# A Minibinder Against the RNA Polymerase Subunit Rpo11

The surface covered by this 94-residue minibinder runs along the long C-terminal helix of Rpo11 and extends onto a shorter helix and the neighboring strands. It mixes aliphatic and aromatic side chains with polar and charged ones. The target is a DNA-directed RNA polymerase subunit from the DPANN group of archaea, and the binder meets it mainly with helices 1 and 4.

Target sequence: MDIDVVEQKKNKIIFKLKGATHTLCNILKKELQEDSHVKVATYSIKHPLTSDPRFIVETDGEDIKKVLVSAAERIKKTSDKFLEAFKKEVK

Starting binder: VTKKEILKVAKSANLIVAAHLDAFVRAITDDDDDDDDDDYEEERRIPREAAKKLIKIIKGIIRELEEANDDDDEQIKKIIKLLKELLIFLEMFV

Predicted structure:
């Protein structure tokens, strides 16, 4: 998965996620929208079969990198919870 | 298909998800580290190919468990549900 930053400002980023699927984009958007500092979190795919997703994220003054890192860490935590559930059920 | 194999597959999938999200975080934070400390990178070389392989294995395990679950075992049903959710996470990265 490659990231192509189109525009980056203190409170706004526009980037493309090369190789990302619709599923990842929805999960990331949802986690970003859970953050109270995020004013805008959206993505679009011009050609769903061929185009890379393009994200727009804007905050109320919070650091863009901090917000994105937080969202990614919450997704990792959810994956860890699934692993723990597997351990419990397989025992 | 064994309980050890199911757990190993779940651990491998969790590592692949974490590796992809770590790569995302690094790309955003613009980590300008010139230090030649690349011994960590070997396990992350082909995460997409590893994800594709795990998806095939998980689909096979689900199929075997569904076919073998004539006794309507609740533990097997829960394992199947968890495996299907794991597929969703892995498909994020293929």
């Amino acid at each position: 998965m490659d990231i192509d930053v189109v525009e980056q400002k203190k409170n706004k980023i526009i980037f493309k996620l090369k190789g990302a699927t619709h599923t990842l984009c929805n999960i990331l958007k949802k986690e970003l929208q859970e953050d109270s500092h995020v004013k805008v979190a959206t993505y679009s795919i011009k050609h769903p079969l061929t185009s890379d997703p393009r994200f727009i994220v804007e905050t109320d003054g919070e650091d863009i990198k901090k917000v994105l890192v937080s969202a990614a860490e919450r997704i990792k935590k959810t994956s860890d919870k699934f692993l723990e559930a597997f351990k419990k059920e397989v025992k | 298909v064994t309980k050890k194999e199911i757990l190993k597959v779940a651990k491998s999938a969790n590592l692949i998800v974490a590796a992809h999200l770590d790569a995302f975080v690094r790309a955003i934070t613009d980590d300008d580290d010139d230090d030649d400390d690349d011994d960590y990178e070997e396990e992350r070389r082909i995460p997409r190919e590893a994800a594709k392989k795990l998806i095939k294995i998980i689909k096979g395990i689900i199929r075997e468990l569904e076919e073998a679950n004539d006794d309507d075992d609740e533990q097997i049903k829960k394992i199947i549900k968890l495996l299907k959710e794991l597929l969703i996470f892995l498909e994020m990265f293929v």

All structures and binding outcomes here are predictions, with no affinity measurements behind them. Each round mutates the template, meaning the best design so far, and is compared with it. Mutations always refer to the binder.

## Round 1: L82E + L83K + L86V

All three leucines, in helix 4, touch target F86, and L82 also reaches target A85 and E89. Predicted binding is far weaker, and no reliable complex emerges. Two new charges and a shorter side chain probably make a poor cover for an aromatic ring.

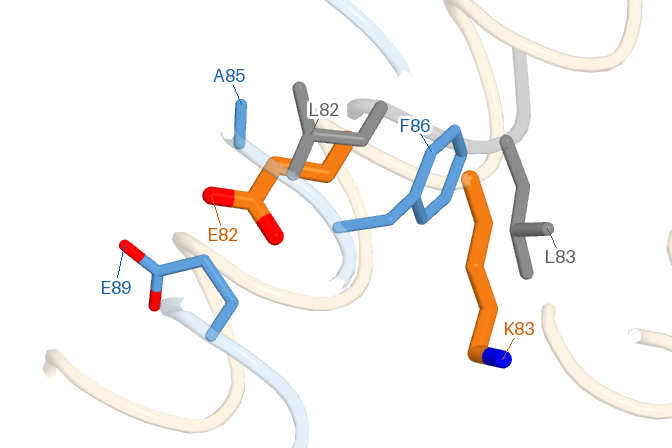
L82E and L83K, laid onto the earlier design's pose by target A85, F86 and E89, with old side chains gray, new ones orange and target residues blue. Here and below, any dashes link polar atoms that lie close in one sampled model; the description keeps to bonds found in a majority of the models.

## Round 2: K3E + L82I

K3, in helix 1, rests against target V90, while L82 covers target A85, F86 and E89. The variant is predicted to bind worse, and its placement is uncertain. Either the charge reversal or isoleucine's branch near the backbone could be responsible.

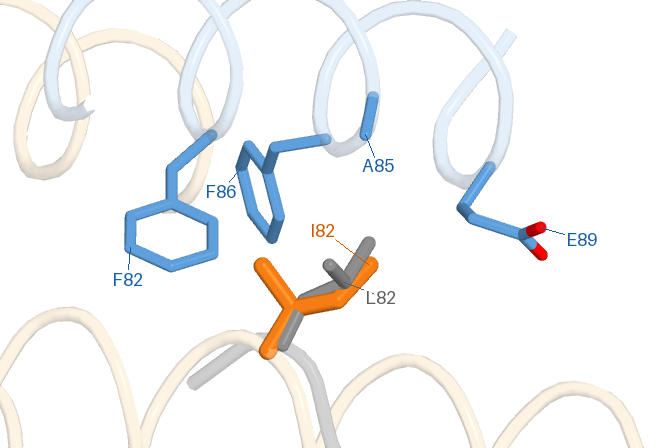
L82I with target F82, A85, F86 and E89.

## Round 3: K3R + A18N + D30R

K3 touches target V90, A18 in helix 1 grazes target K76, and loop residue D30 grazes target K65. Computed binding is essentially unchanged, so the template stays. R3 keeps the old contact, R30 finds no lasting partner, and N18 lies against target K76 and hydrogen-bonds to target D80. An added hydrogen bond need not bring a net gain.

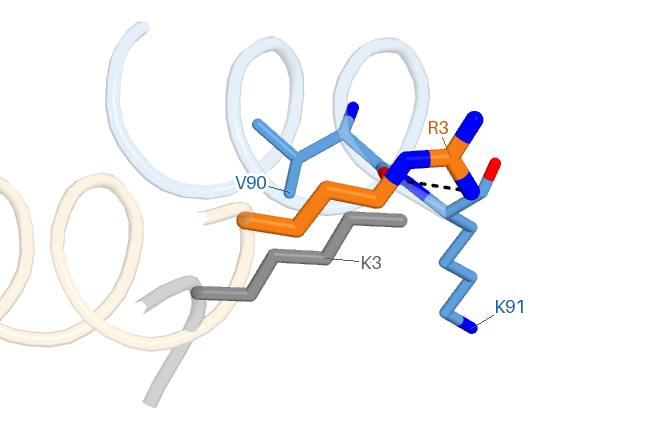
K3R near target V90 and K91.

## Round 4: I6A + K11Y + F89I

In helix 1, I6 contacts target V90 and K11 skims target L83; in helix 4, F89 lies on target T78 and F82. These mutations are predicted to diminish binding sharply. The model finds no convincing arrangement, perhaps because two hydrophobic contacts shrink at once.

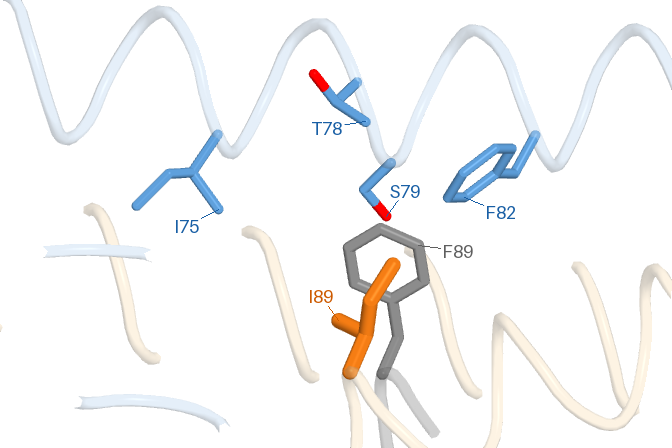
F89I among target I75, T78, S79 and F82.

## Round 5: L7Y + L21F + L86E + F89L

From helix 1, L7 touches target K87 and L21 touches target I75 and K76. From helix 4, L86 meets target F86, and F89 meets target T78 and F82. Computed binding goes up, and all four mutations enter the template.

Y7 spreads across target L83, F86, K87 and V90, and F21 adds target A72. E86 lies along target F82 and F86, while L89 sits on target S79 and F82. Broader aromatic coverage may help, though no mutation can be credited individually.

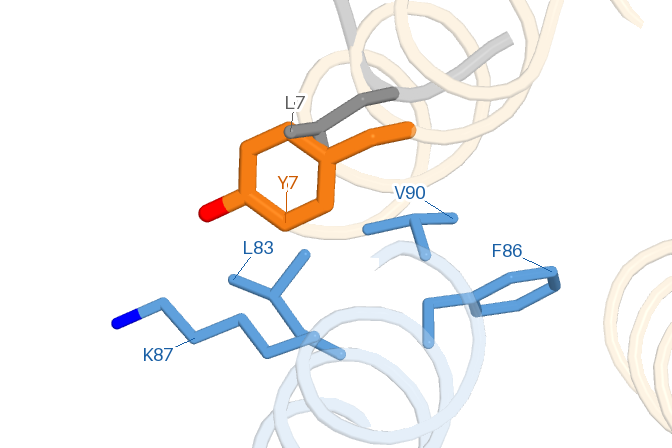
L7Y with target L83, F86, K87 and V90.

## Round 6: F21Y + R48N + E86Q

F21 covers target A72, I75 and K76, R48 in helix 3 brushes target G19, and E86 lies along target F82 and F86. The design is predicted to bind much worse and lacks a dependable binding mode. Tyrosine's hydroxyl may be costly to bury, but two charges also disappear.

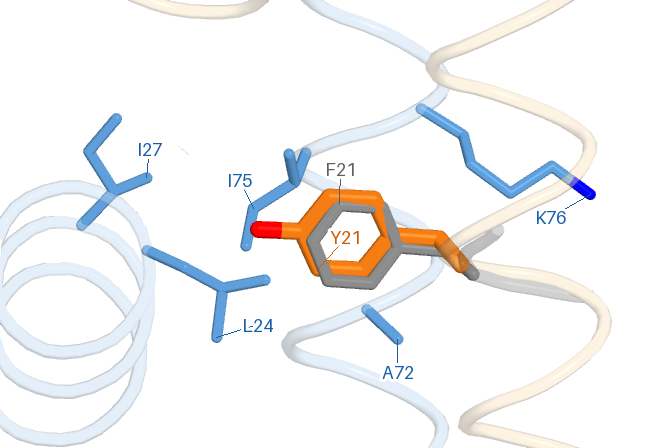
F21Y among target L24, I27, A72, I75 and K76.

## Round 7: F24M + K78R

F24, in helix 1, fills a hydrophobic patch formed by target M1, I3, L17, L28, L68 and A72. K78, in helix 4, leans on target E89. Predicted binding is weaker. R78 forms a salt bridge with target E89, but M24 retains only target M1 and I3. The lost packing likely outweighs the new ion pair.

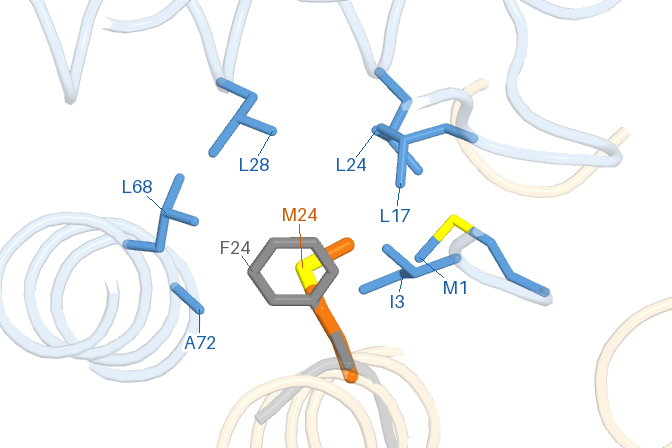
F24M with target M1, I3, L17, L24, L28, L68 and A72.

## Round 8: H20L + F24M

H20 touches target M1 and L24, one helical turn from F24 and its hydrophobic patch. Computed binding goes down steeply, leaving no trustworthy structure of the complex. Removing two neighboring rings may leave this area poorly filled.

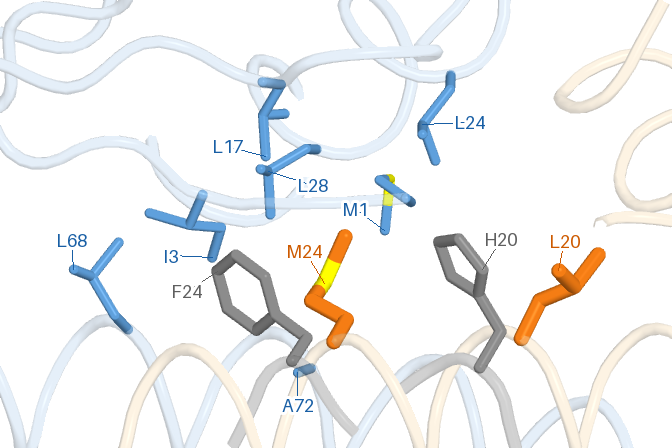
F24M and H20L near target M1, I3, L17, L24 and L28.

## Round 9: A10G + F21L + I28L

Along helix 1, A10 touches target F86, F21 covers target A72, I75 and K76, and I28 meets target I3, K65 and L68. The combination is predicted to boost binding and becomes the template.

G10 only skims target F82, L83 and F86, and the restored L21 keeps target I75 and K76. L28 trades target K65 for V69. Elsewhere, binder K78 gains a salt bridge to target E89 and binder I79 reaches target V90. Less bulk may let the helices settle into a better fit.

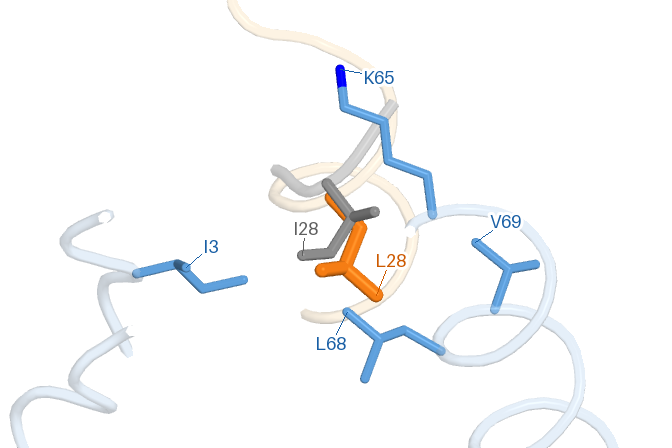
I28L beside target I3, K65, L68 and V69.

## Round 10: G10V + L82I

G10 lightly touches target F82, L83 and F86, and L82 sits on target F82, A85 and F86. This pair is predicted to diminish binding. V10 presses on target L83 and F86 and I82 keeps leucine's partners, but binder Y7 and I79 both lose target V90. Valine may act as a wedge, although L82I also appeared in the weaker design of round 2.

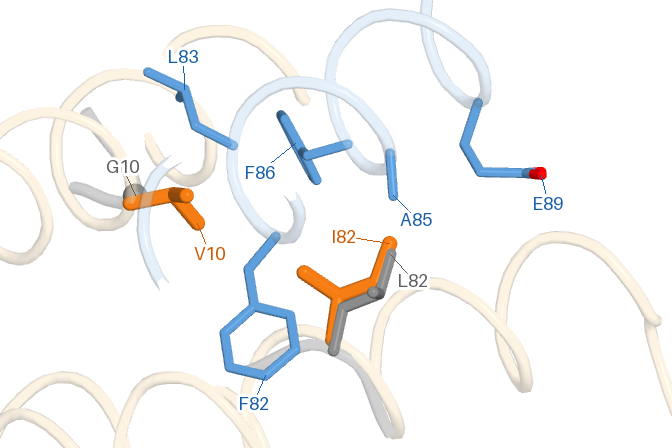
L82I and G10V with target F82, L83, A85, F86 and E89.

## Round 11: L21F + K78V

L21 contacts target I75 and K76, while K78 pairs with target E89. Predicted binding is much weaker. F21 regains target A72, and V78 still touches target E89 but cannot form a salt bridge. Since F21 belonged to an earlier template, the lost charge is a plausible cause, though the ring may also fit this template less well.

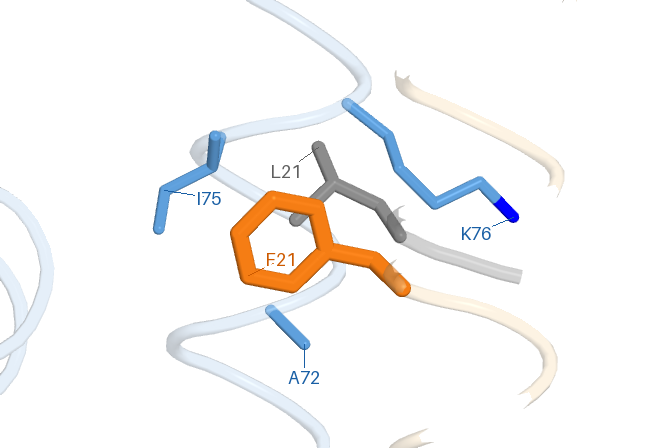
L21F against target A72, I75 and K76.

## Round 12: A18H + K78R

A18 rests on target K76, and K78 makes its salt bridge with target E89. The variant is predicted to bind better, and both mutations are carried forward.

H18 keeps target K76 and adds a hydrogen bond to target D80, while R78 preserves the salt bridge. Farther along, binder L28 shifts toward target F15, and binder T29 gains a backbone hydrogen bond with target K65. N18 also reached target D80 without a net gain, so that bond may be only part of the explanation.

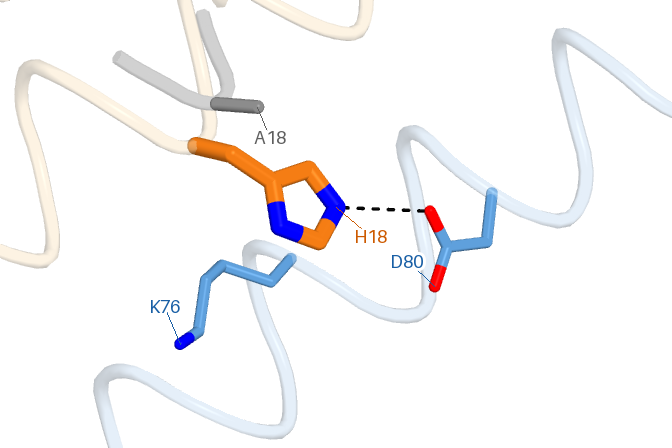
A18H next to target K76 and D80.

## Round 13: L28I + R44M + Q75L + L83F

L28 touches target I3 and F15, and R44 in helix 3 grazes target M1, D2 and I3. In helix 4, Q75 hydrogen-bonds to the backbone of target E89, and L83 meets target F86. Computed binding falls a long way.

I28 exchanges target F15 for L68, M44 makes no stable contact, and F83 stays on target F86. L75 touches target E89 but cannot hydrogen-bond, and binder T29 loses its bond to target K65. Losing polar anchors at both ends probably contributes.

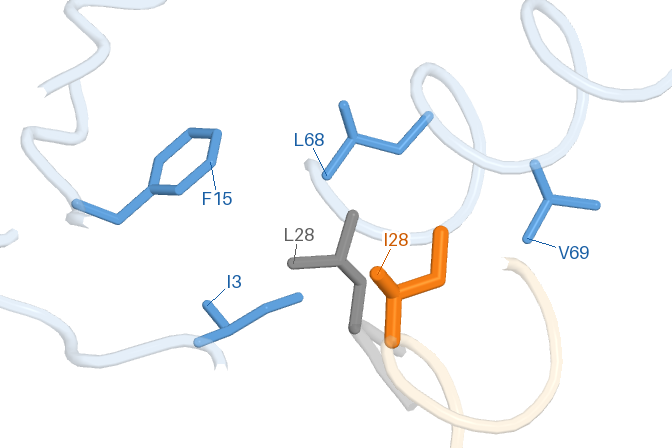
L28I among target I3, F15, L68 and V69.

## Round 14: Y7L + K53R + Q75S + E86M

Y7 rests on target K87, K53 in helix 3 has no regular target partner, and Q75 binds the backbone of target E89. E86 now hydrogen-bonds to target S79 and touches target F82. The result is weaker predicted binding.

L7 keeps target K87, R53 remains unengaged, and S75 hydrogen-bonds to target E89. M86 contacts target F82 and L83 but gives up the serine bond. That loss, with the loss of binder T29's bond to target K65, may explain the decline.

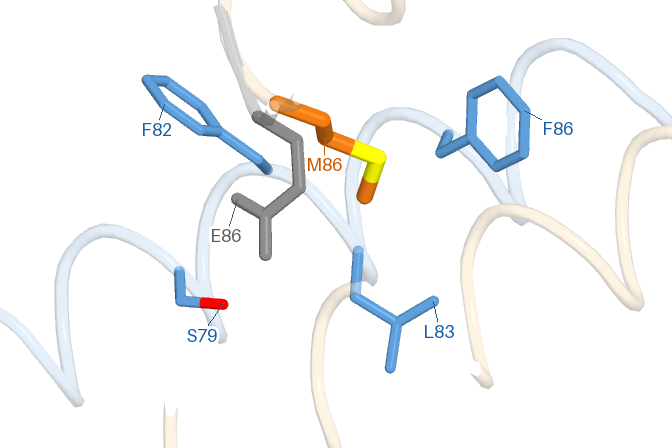
E86M with target S79, F82, L83 and F86.

## Round 15: I6L + V9A + L82F

I6 touches target F86 and V90, nearby V9 has no lasting target contact, and L82 covers target F82, A85 and F86. Computed binding goes down. L6 keeps both partners and A9 stays uninvolved, but the new phenylalanine trades target F82 for E89. Binder N14 also loses its bond to the backbone of target S79, suggesting that the larger ring shifts the fit.

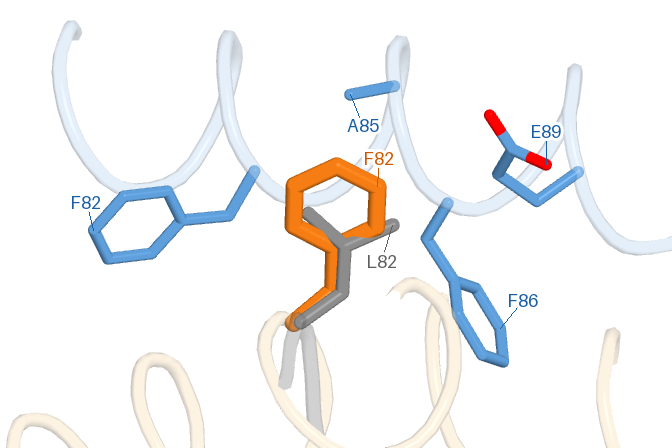
L82F near target F82, A85, F86 and E89.

## Round 16: F24M + L82F

F24 contacts target M1, I3, L17 and L28, and L82 contacts target F82, A85 and F86. Together, the mutations are predicted to diminish binding greatly. M24 exchanges target L17 for L24, and position 82 again swaps target F82 for E89. Binder V17 and E86 both lose packing against target S79, so disturbing two separate patches may loosen the middle.

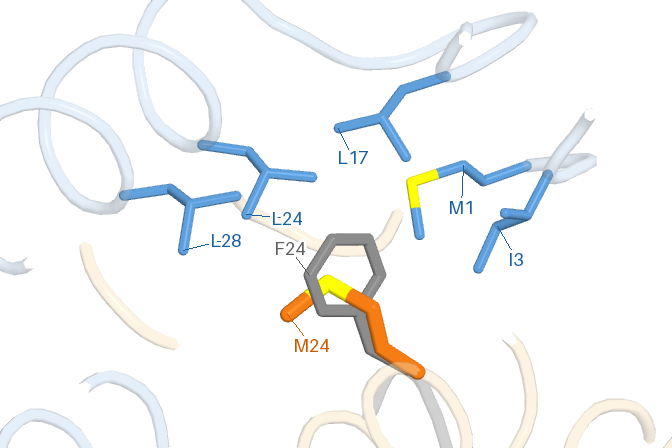
F24M with target M1, I3, L17, L24 and L28.

## Round 17: L21A + R78W + E86D

L21 covers target I75 and K76, R78 pairs with target E89, and E86 hydrogen-bonds to target S79. Predicted binding is far weaker, with no credible docked structure. Alanine offers less packing, tryptophan cannot form the salt bridge, and aspartate may be too short to reach the serine.

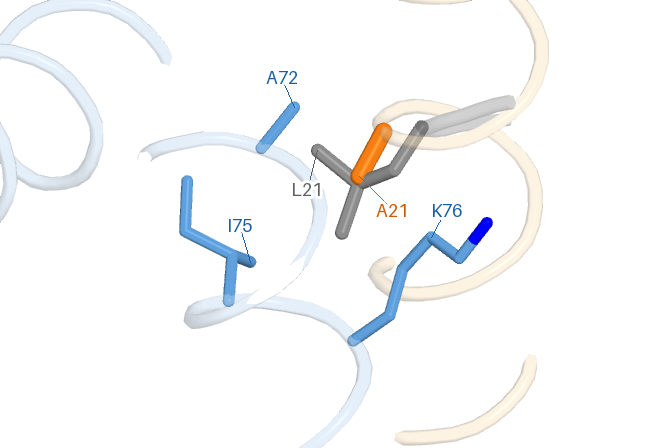
L21A beside target A72, I75 and K76.

## Round 18: D22N + L82F

D22, in helix 1, forms a salt bridge with target K76, while L82 lies on target F82, A85 and F86. This variant is predicted to bind considerably worse. N22 keeps only a hydrogen bond to the lysine, and position 82 again moves from target F82 to E89. The drop exceeds that of round 15, which also carried L82F, hinting that the charge at position 22 matters.

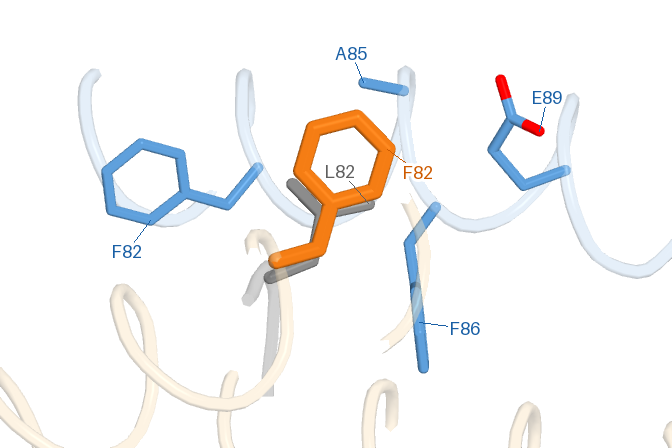
L82F with target F82, A85, F86 and E89.

## Round 19: F24Y + E86K + L89F

F24 sits on target M1, I3, L17 and L28, E86 bonds to target S79, and L89 touches target T78 and S79. Computed binding drops sharply, and the binder cannot be placed with confidence. A hydroxyl in the hydrophobic patch, a reversed charge and added bulk are all possible causes.

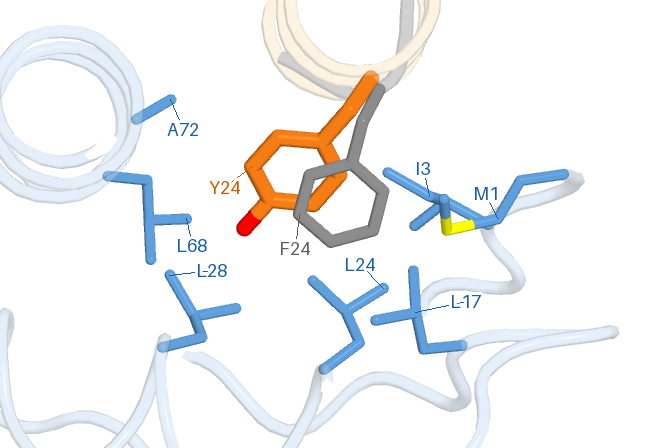
F24Y among target M1, I3, L17, L24, L28, L68 and A72.

## The resulting design

The best design is the template from round 12, which differs from the start by L7Y + A10G + A18H + I28L + K78R + L86E + F89L. Its modelled interface is confident, and its predicted binding is far stronger than that of the starting binder.

Final binder: VTKKEIYKVGKSANLIVHAHLDAFVRALTDDDDDDDDDDYEEERRIPREAAKKLIKIIKGIIRELEEANDDDDEQIKRIIKLLKEELILLEMFV

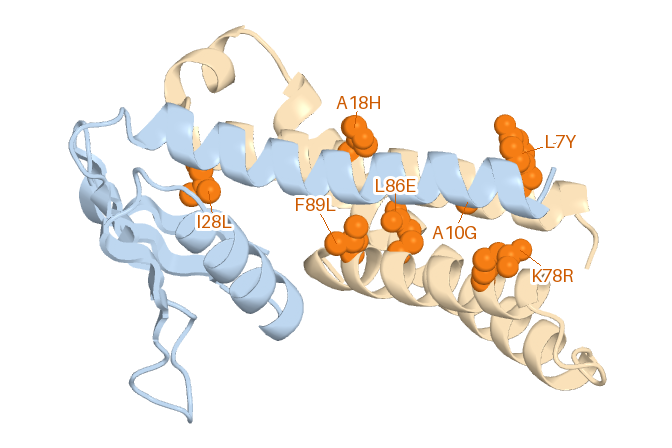
The whole final complex, with the target pale blue, the binder pale orange and side chains that differ from the start as orange spheres.

## What Rpo11 wants from a binder

The predictions favor closely fitted hydrophobic side chains on two patches. Binder F24 and L28 cover the one around target I3, F15, L17 and L28. Binder I6, L82 and L83 gather around target F86, with little bulk at position 10. Between the patches, binder L21 covers target I75, and binder L89 meets target T78 and S79.

They also favor matched polar partners: an acid at binder position 22 for target K76, a long basic side chain at 78 and glutamine at 75 for target E89, and hydrogen bonds from N14, H18 and E86 to target S79 or D80.

Every mutation was tested in combination, so individual preferences remain inferences. The predictions argue most consistently against replacing binder F24 with methionine or tyrosine, replacing L82 with isoleucine, phenylalanine or glutamate, and removing the charges that pair with target K76 and E89.